A tryptophan on a helix of the target, a GIY-YIG domain-containing protein, lay at the center of the site covered by a 120-residue nanobody. All structures and binding outcomes here were predicted from modeled interfaces, not measured.

Target sequence: MREPEWLAKAEQIARCFRATTKNQRGALHSVYVVLLHDPAKAGRWGLYVGQTSRDPDWRFDQHKTGYKASGAVKRFGVRLLPHLVDHLNPMMQWESLEIEAALANALHDGGVAWVEGGH

Starting nanobody: QLQLVETGGGLVKPGGSLRLSCVVSGFTVSSYFMAWVRQAPGKELEWVSDINPDGDIIYYADSVKGRFTISTDNAKNTLYLQMSSLKPEDTAVYYCARPAVENGVARIYWGQGTQVTVSS

This is the structural model for those sequences.
Amino acid sequence: MREPEWLAKAEQIARCFRATTKNQRGALHSVYVVLLHDPAKAGRWGLYVGQTSRDPDWRFDQHKTGYKASGAVKRFGVRLLPHLVDHLNPMMQWESLEIEAALANALHDGGVAWVEGGH
Amino acid sequence: QLQLVETGGGLVKPGGSLRLSCVVSGFTVSSYFMAWVRQAPGKELEWVSDINPDGDIIYYADSVKGRFTISTDNAKNTLYLQMSSLKPEDTAVYYCARPAVENGVARIYWGQGTQVTVSS
């Protein structure tokens, strides 16, 4: 199954973000991005942007079980895309929330039609 | 023009209390994360506390948790830091700050700071 060509652009957008609180004392939060696929809608692809105080891999697994989950990630989540955001993590909570929202908006404005999360 | 003005610093004995105030103009405190950041002599900046626009997401550094309380008074457009059980290691210049992410990068507006000295 061929993943969307716009992933390269999404990576470029995300790689332009910077976290000024990276690795500071109290920097316990991570931003993460999940690749979404809805096979029923002509194989539509999307992205979910989230933040967590936990390990992103653990948080993704939590979503897939349905516990405190995004319905989009539970139903359509394929895998994390750590290379988009690993340069940002970990950061302080205030910055993770600001970047979560700003990144979701930037991805949508950059042409990703289906973006979930961002709050 | 954005302006953040800290007051309430001073000399206090260990175990004492102070309340810092930050009066804000040029923007509304309830629209942004607001923060207190301190710098002790010869040390790097330490992020002491922050509070989100709604007042329901609050951070405290481990070194101050249980002793300091951040709050806002939206009617006065003012941020507070109530400090109690003060220790000599709390001696620092305390800055009010408004952090935000703009164009993928944090931009922080700072006050001029207020000195807190905890000494016998």

Numbering runs sequentially along each chain, without an antibody scheme. The target's tryptophan, Trp94, was surrounded by binder Phe33, Trp47, Asp50 and Pro99, while CDR3 reached toward the target loop containing Arg18 and Thr20. Each candidate was made from the parent sequence, meaning the best design up to that point.

## Candidate 1: A106S

In a word, the prediction for A106S was "better." In CDR3, alanine had rested against target Thr20. Serine kept that contact and added a hydrogen bond to target Glu95, probably the source of the gain. The substitution was carried forward.

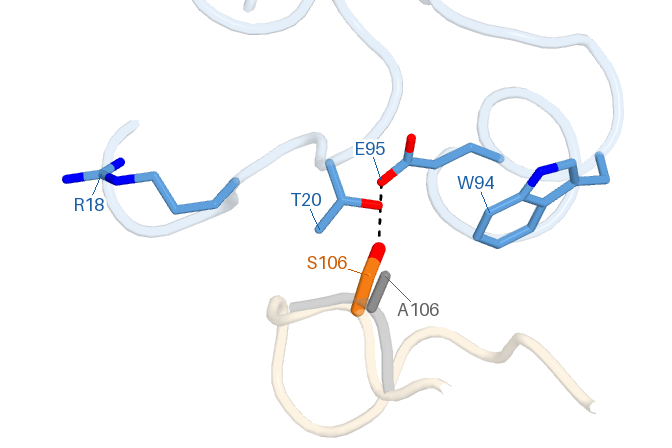
A106S, with the old side chain gray, the new one orange, and target Arg18, Thr20, Trp94 and Glu95 blue. Only one of the repeated predictions is pictured each time, with dashes for its possible hydrogen bonds; the text counts only contacts that most of the models share.

## Candidate 2: F33L, G104D, S106Y

The model suggested that F33L, G104D and S106Y together severely hindered recognition. No reliable binding pose emerged. The substitutions removed a ring from beside target Trp94, added charge near target Arg18 and replaced the serine bonded to target Glu95, but their effects could not be separated.

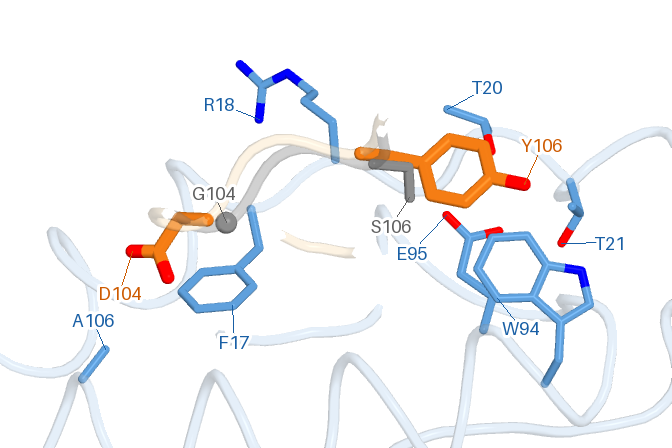
S106Y and G104D, overlaid on the parent pose near target Phe17, Arg18, Thr20 and Glu95.

## Candidate 3: F33I

The computed expectation was that F33I greatly weakened binding. Phe33 in CDR1 had lain against target Trp94 and Leu97, and with isoleucine the nanobody could not be placed confidently. Hydrophobicity alone apparently could not replace the flat aromatic face.

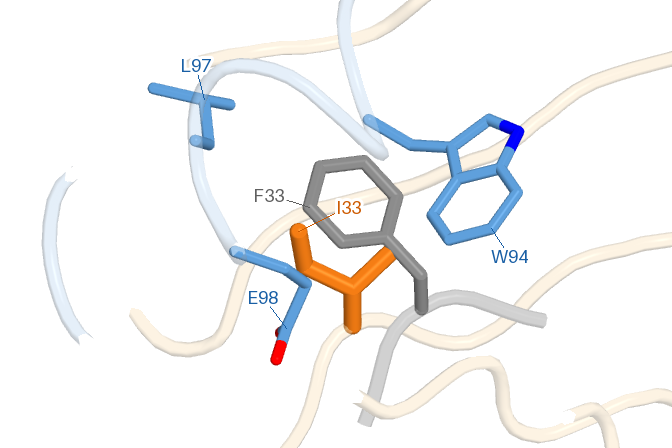
F33I beside target Trp94, Leu97 and Glu98.

## Candidate 4: G104F

Predicted affinity after G104F stood far above that of the parent sequence. The CDR3 glycine had offered only a backbone hydrogen bond to target Arg18. Phenylalanine preserved it and also packed against target Cys16 and Phe17. Burying this nonpolar patch probably outweighed the loss of contact between binder Ser106 and target Thr20. G104F joined the parent sequence.

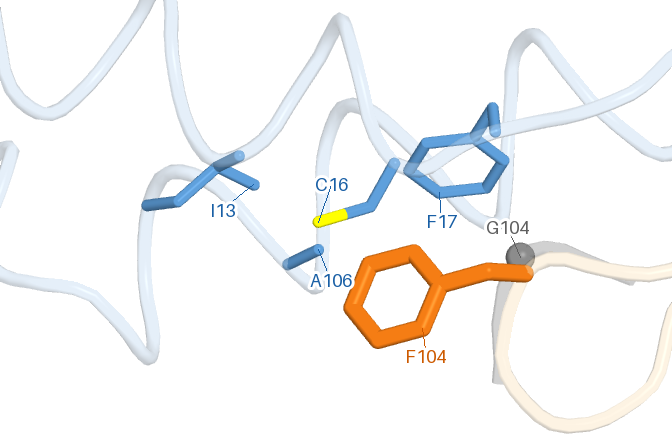
G104F beside target Ile13, Cys16 and Phe17.

## Candidate 5: F33W, I57E, P99L

The prediction for F33W, I57E and P99L could be summed up as "far worse." In the parent, binder Phe33 and Pro99 touched target Trp94, and Ile57 in CDR2 touched target Leu97. The candidate had no dependable pose. Crowding the tryptophan or placing charge against the leucine could each have contributed.

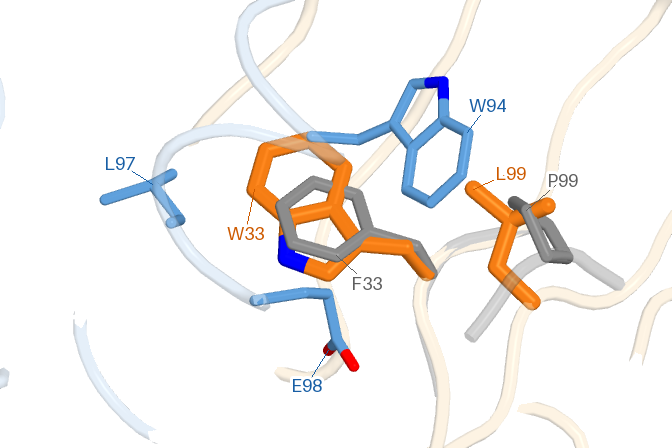
F33W and P99L, overlaid on the parent pose near target Trp94, Leu97 and Glu98.

## Candidate 6: S106D

Modeling indicated that S106D strongly impaired recognition. Serine had hydrogen-bonded to target Glu95, whereas aspartate yielded no convincing complex. A carboxylate normally cannot donate that bond and would probably repel the glutamate.

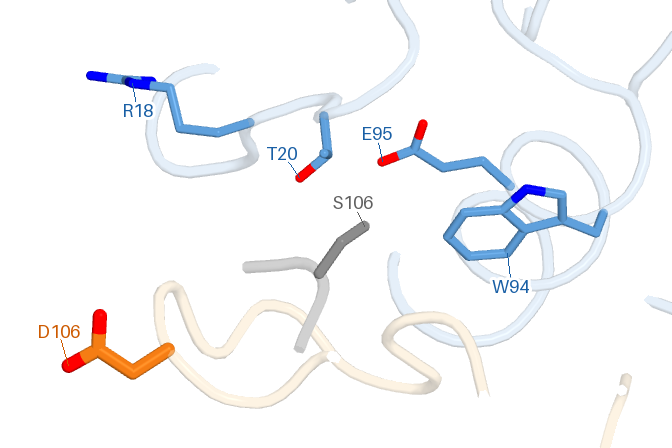
S106D, overlaid on the parent pose near target Thr20, Trp94 and Glu95.

## Candidate 7: S106R

S106R was expected to weaken binding sharply. Although arginine's charge complemented target Glu95, the serine's former partner, no trustworthy pose resulted. With both charges disfavored, the position seemed to call for a small, neutral hydrogen-bond donor.

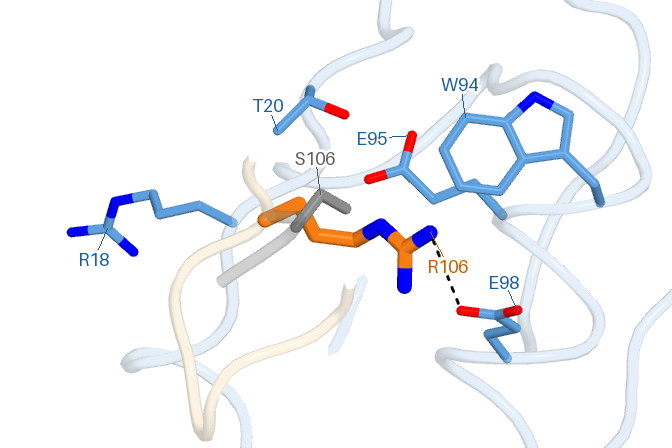
S106R beside target Arg18, Trp94, Glu95 and Glu98.

## Candidate 8: P53Q, A100S, F104G

After P53Q, A100S and F104G, computed affinity fell far below that of the parent sequence. Binder Gln53 in CDR2 and Ser100 in CDR3 only grazed the target. Gly104 kept the backbone bond to target Arg18 but gave up the packing against Cys16 and Phe17, the likeliest cause given candidate 4.

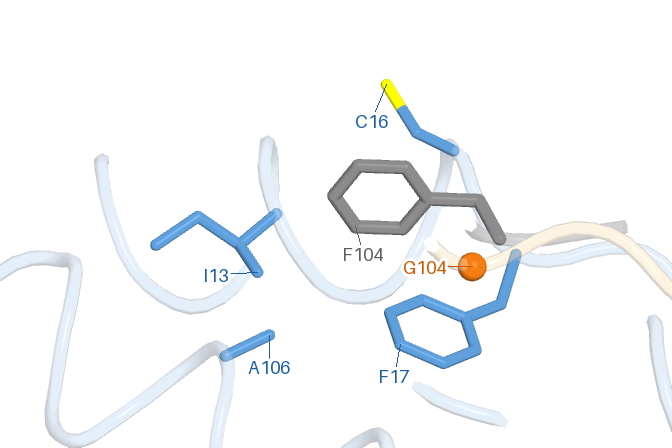
F104G beside target Ile13, Cys16 and Phe17.

## Candidate 9: A100S, F104G, S106A

In brief, A100S, F104G and S106A were predicted to be much worse. Both earlier gains were undone, removing the packing against target Cys16 and Phe17 and the bond to Glu95. Binder Trp47 also lost its contacts with target Thr21 and Gln24, and binder Val101 its backbone bond to target Glu98, suggesting a wider shift in fit.

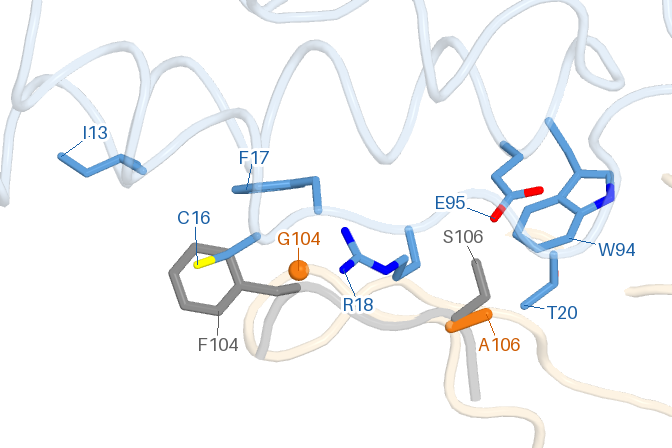
F104G and S106A near target Cys16, Phe17, Thr20 and Glu95.

## Candidate 10: D50T

According to the model, D50T greatly hindered recognition. Asp50 in CDR2 had packed against target Trp94, and threonine left the binding pose uncertain. Either the lost charge or the branched shape might have mattered; this contact alone did not explain the size of the effect.

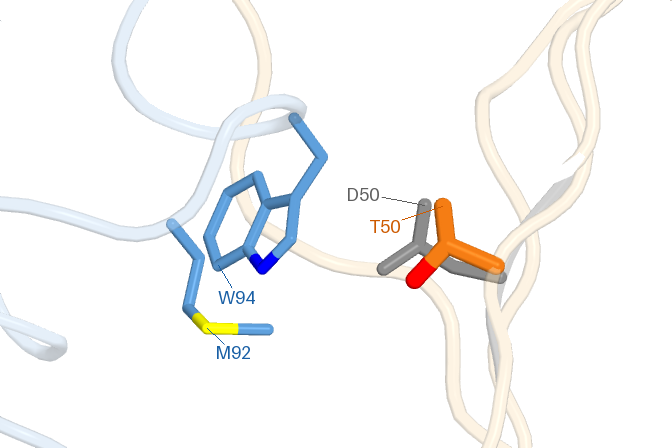
D50T, overlaid on the parent pose near target Met92 and Trp94.

## Candidate 11: V101H

The forecast for V101H was much weaker binding. Val101 in CDR3 had held target Glu98 through packing and a backbone hydrogen bond. Histidine produced no reliable complex, perhaps because its rigid, polar ring fitted poorly against the helix.

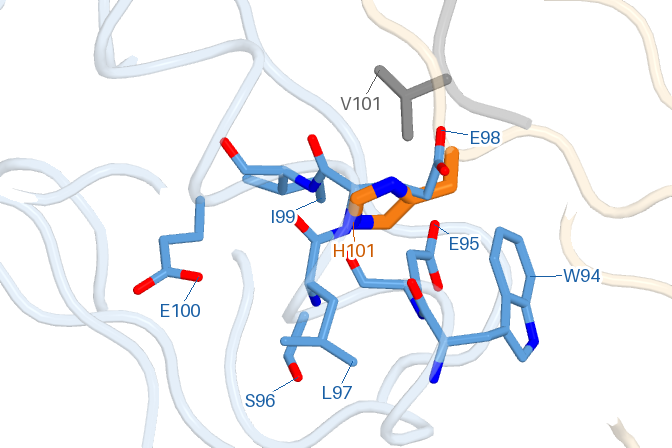
V101H, overlaid on the parent pose near target Glu95, Glu98 and Ile99.

## Candidate 12: F104I

Modeled affinity after F104I lay far below that of the parent sequence. Phenylalanine had covered target Cys16 and Phe17, but the isoleucine candidate could not be positioned with confidence. A shorter side chain, branched near the backbone, probably matched that patch poorly.

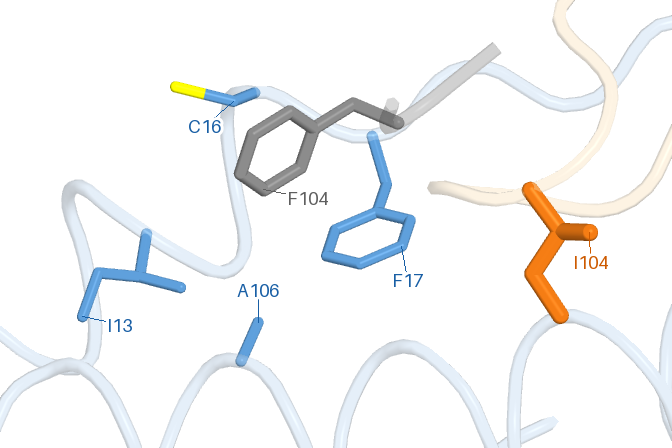
F104I, overlaid on the parent pose near target Ile13, Cys16 and Phe17.

## Candidate 13: D50I

One word described the prediction for D50I: "worse." Like aspartate, isoleucine contacted target Trp94. Elsewhere, binder Ile57 lost target Leu97, while binder Ser106 regained target Thr20. Both replacements at position 50 branched at the beta carbon, which may have disturbed the fit, with isoleucine's larger nonpolar surface partly compensating.

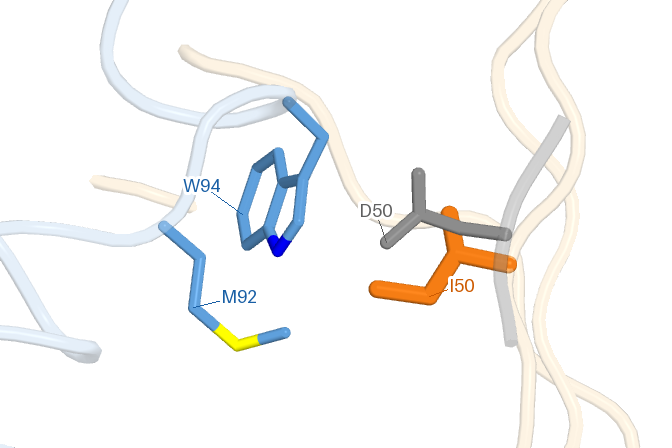
D50I beside target Met92 and Trp94.

## Candidate 14: A100S, V101L, N103G

The model suggested that A100S, V101L and N103G, all in CDR3, enhanced recognition. Leu101 retained valine's contacts with target Glu98 and also reached target Phe17 and Ile99, bridging loop and helix. Binder Ser100 and Gly103 made only glancing contacts, and binder Ser106 gained packing against target Trp94. Leucine's longer reach was a plausible explanation, but none of the three was tested alone. All were carried forward.

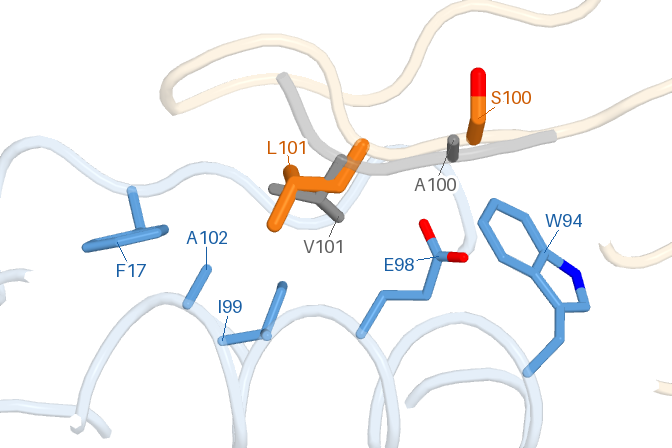
V101L and A100S near target Phe17, Trp94, Glu98 and Ile99.

## Candidate 15: I57T, F104G, S106A

Together, I57T, F104G and S106A were expected to weaken binding greatly. They trimmed side chains that had contacted target Leu97, the Cys16–Phe17 patch and Glu95, respectively, and no credible pose remained. Earlier results implicated the two reversions, while the role of I57T was unresolved.

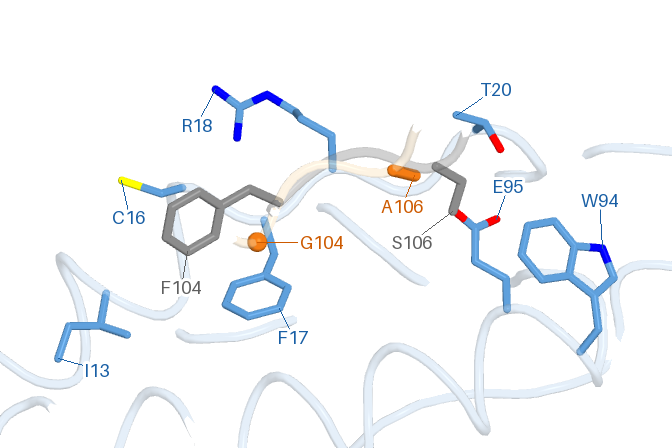
S106A and F104G near target Cys16, Phe17, Trp94 and Glu95.

## Candidate 16: F104L

Predicted affinity after F104L stood far below that of the parent sequence. Leucine still touched target Cys16 and Phe17 and kept the backbone bond to Arg18, but binder Leu101 lost contact with target Phe17. So small a change only partly explained the drop. Taken with the glycine and isoleucine results, it suggested that the aromatic ring helped organize this nonpolar cluster.

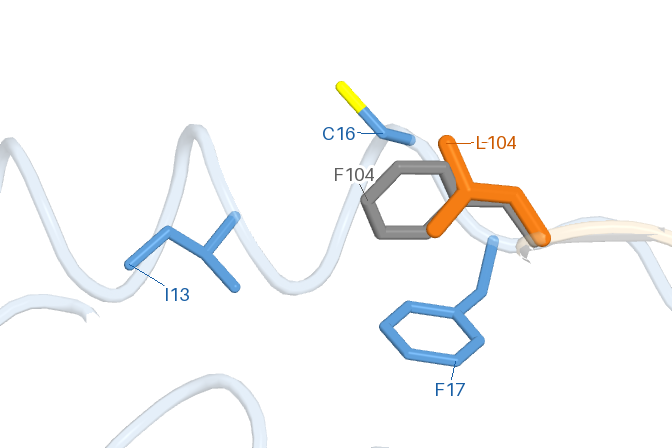
F104L beside target Ile13, Cys16 and Phe17.

## Candidate 17: P99Y

The computed verdict on P99Y was, in short, "far worse." Tyrosine maintained proline's contact with target Trp94, which binder Ile108 now also touched. However, binder Leu101 lost its packing against target Phe17 and its bond to Glu98, and binder Val105 lost target Arg18. The compact, rigid proline had probably helped hold CDR3 in shape.

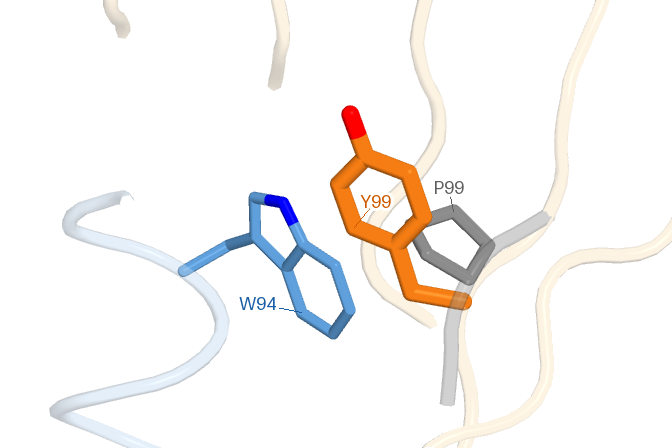
P99Y beside target Trp94.

## The resulting design

Candidate 14 was the best design overall. Carrying A100S, V101L, N103G, G104F and A106S, it was predicted to bind far better than the starting nanobody, and its interface was modeled with confidence.

Final sequence: QLQLVETGGGLVKPGGSLRLSCVVSGFTVSSYFMAWVRQAPGKELEWVSDINPDGDIIYYADSVKGRFTISTDNAKNTLYLQMSSLKPEDTAVYYCARPSLEGFVSRIYWGQGTQVTVSS

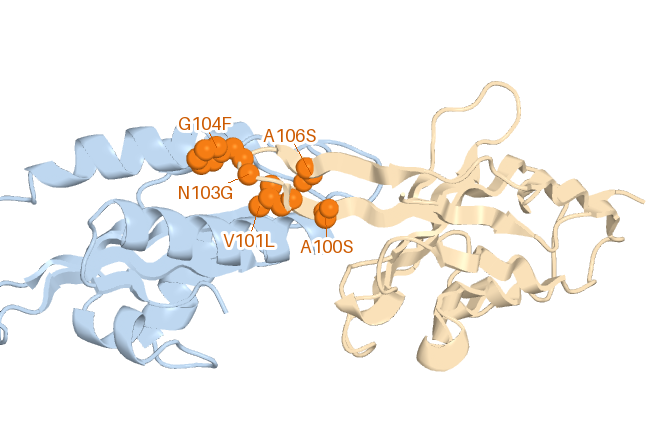
The final complex, with the target pale blue, the binder pale orange and side chains differing from the start as orange spheres.

The predictions favored a binder that enclosed target Trp94 with a phenyl ring at position 33, aspartate at 50 and proline at 99. In CDR3, they favored an aliphatic residue at 101 against the target helix, phenylalanine at 104 over target Cys16 and Phe17, and a small hydroxyl side chain at 106 for target Glu95. Backbone hydrogen bonds to target Arg18, Thr20 and Glu98 accompanied this packing.

Around that core, binder Glu46 formed a salt bridge with target Arg25, binder Trp47 met target Gln24, Met92 and Trp94, and binder Ile57 and Tyr59 touched target Leu97 and Met92, respectively. None of these four was varied alone. The predictions argued against beta-branched residues at binder positions 33 and 50, tyrosine at 99, histidine at 101, loss of the ring at 104, and charge or bulk at 106.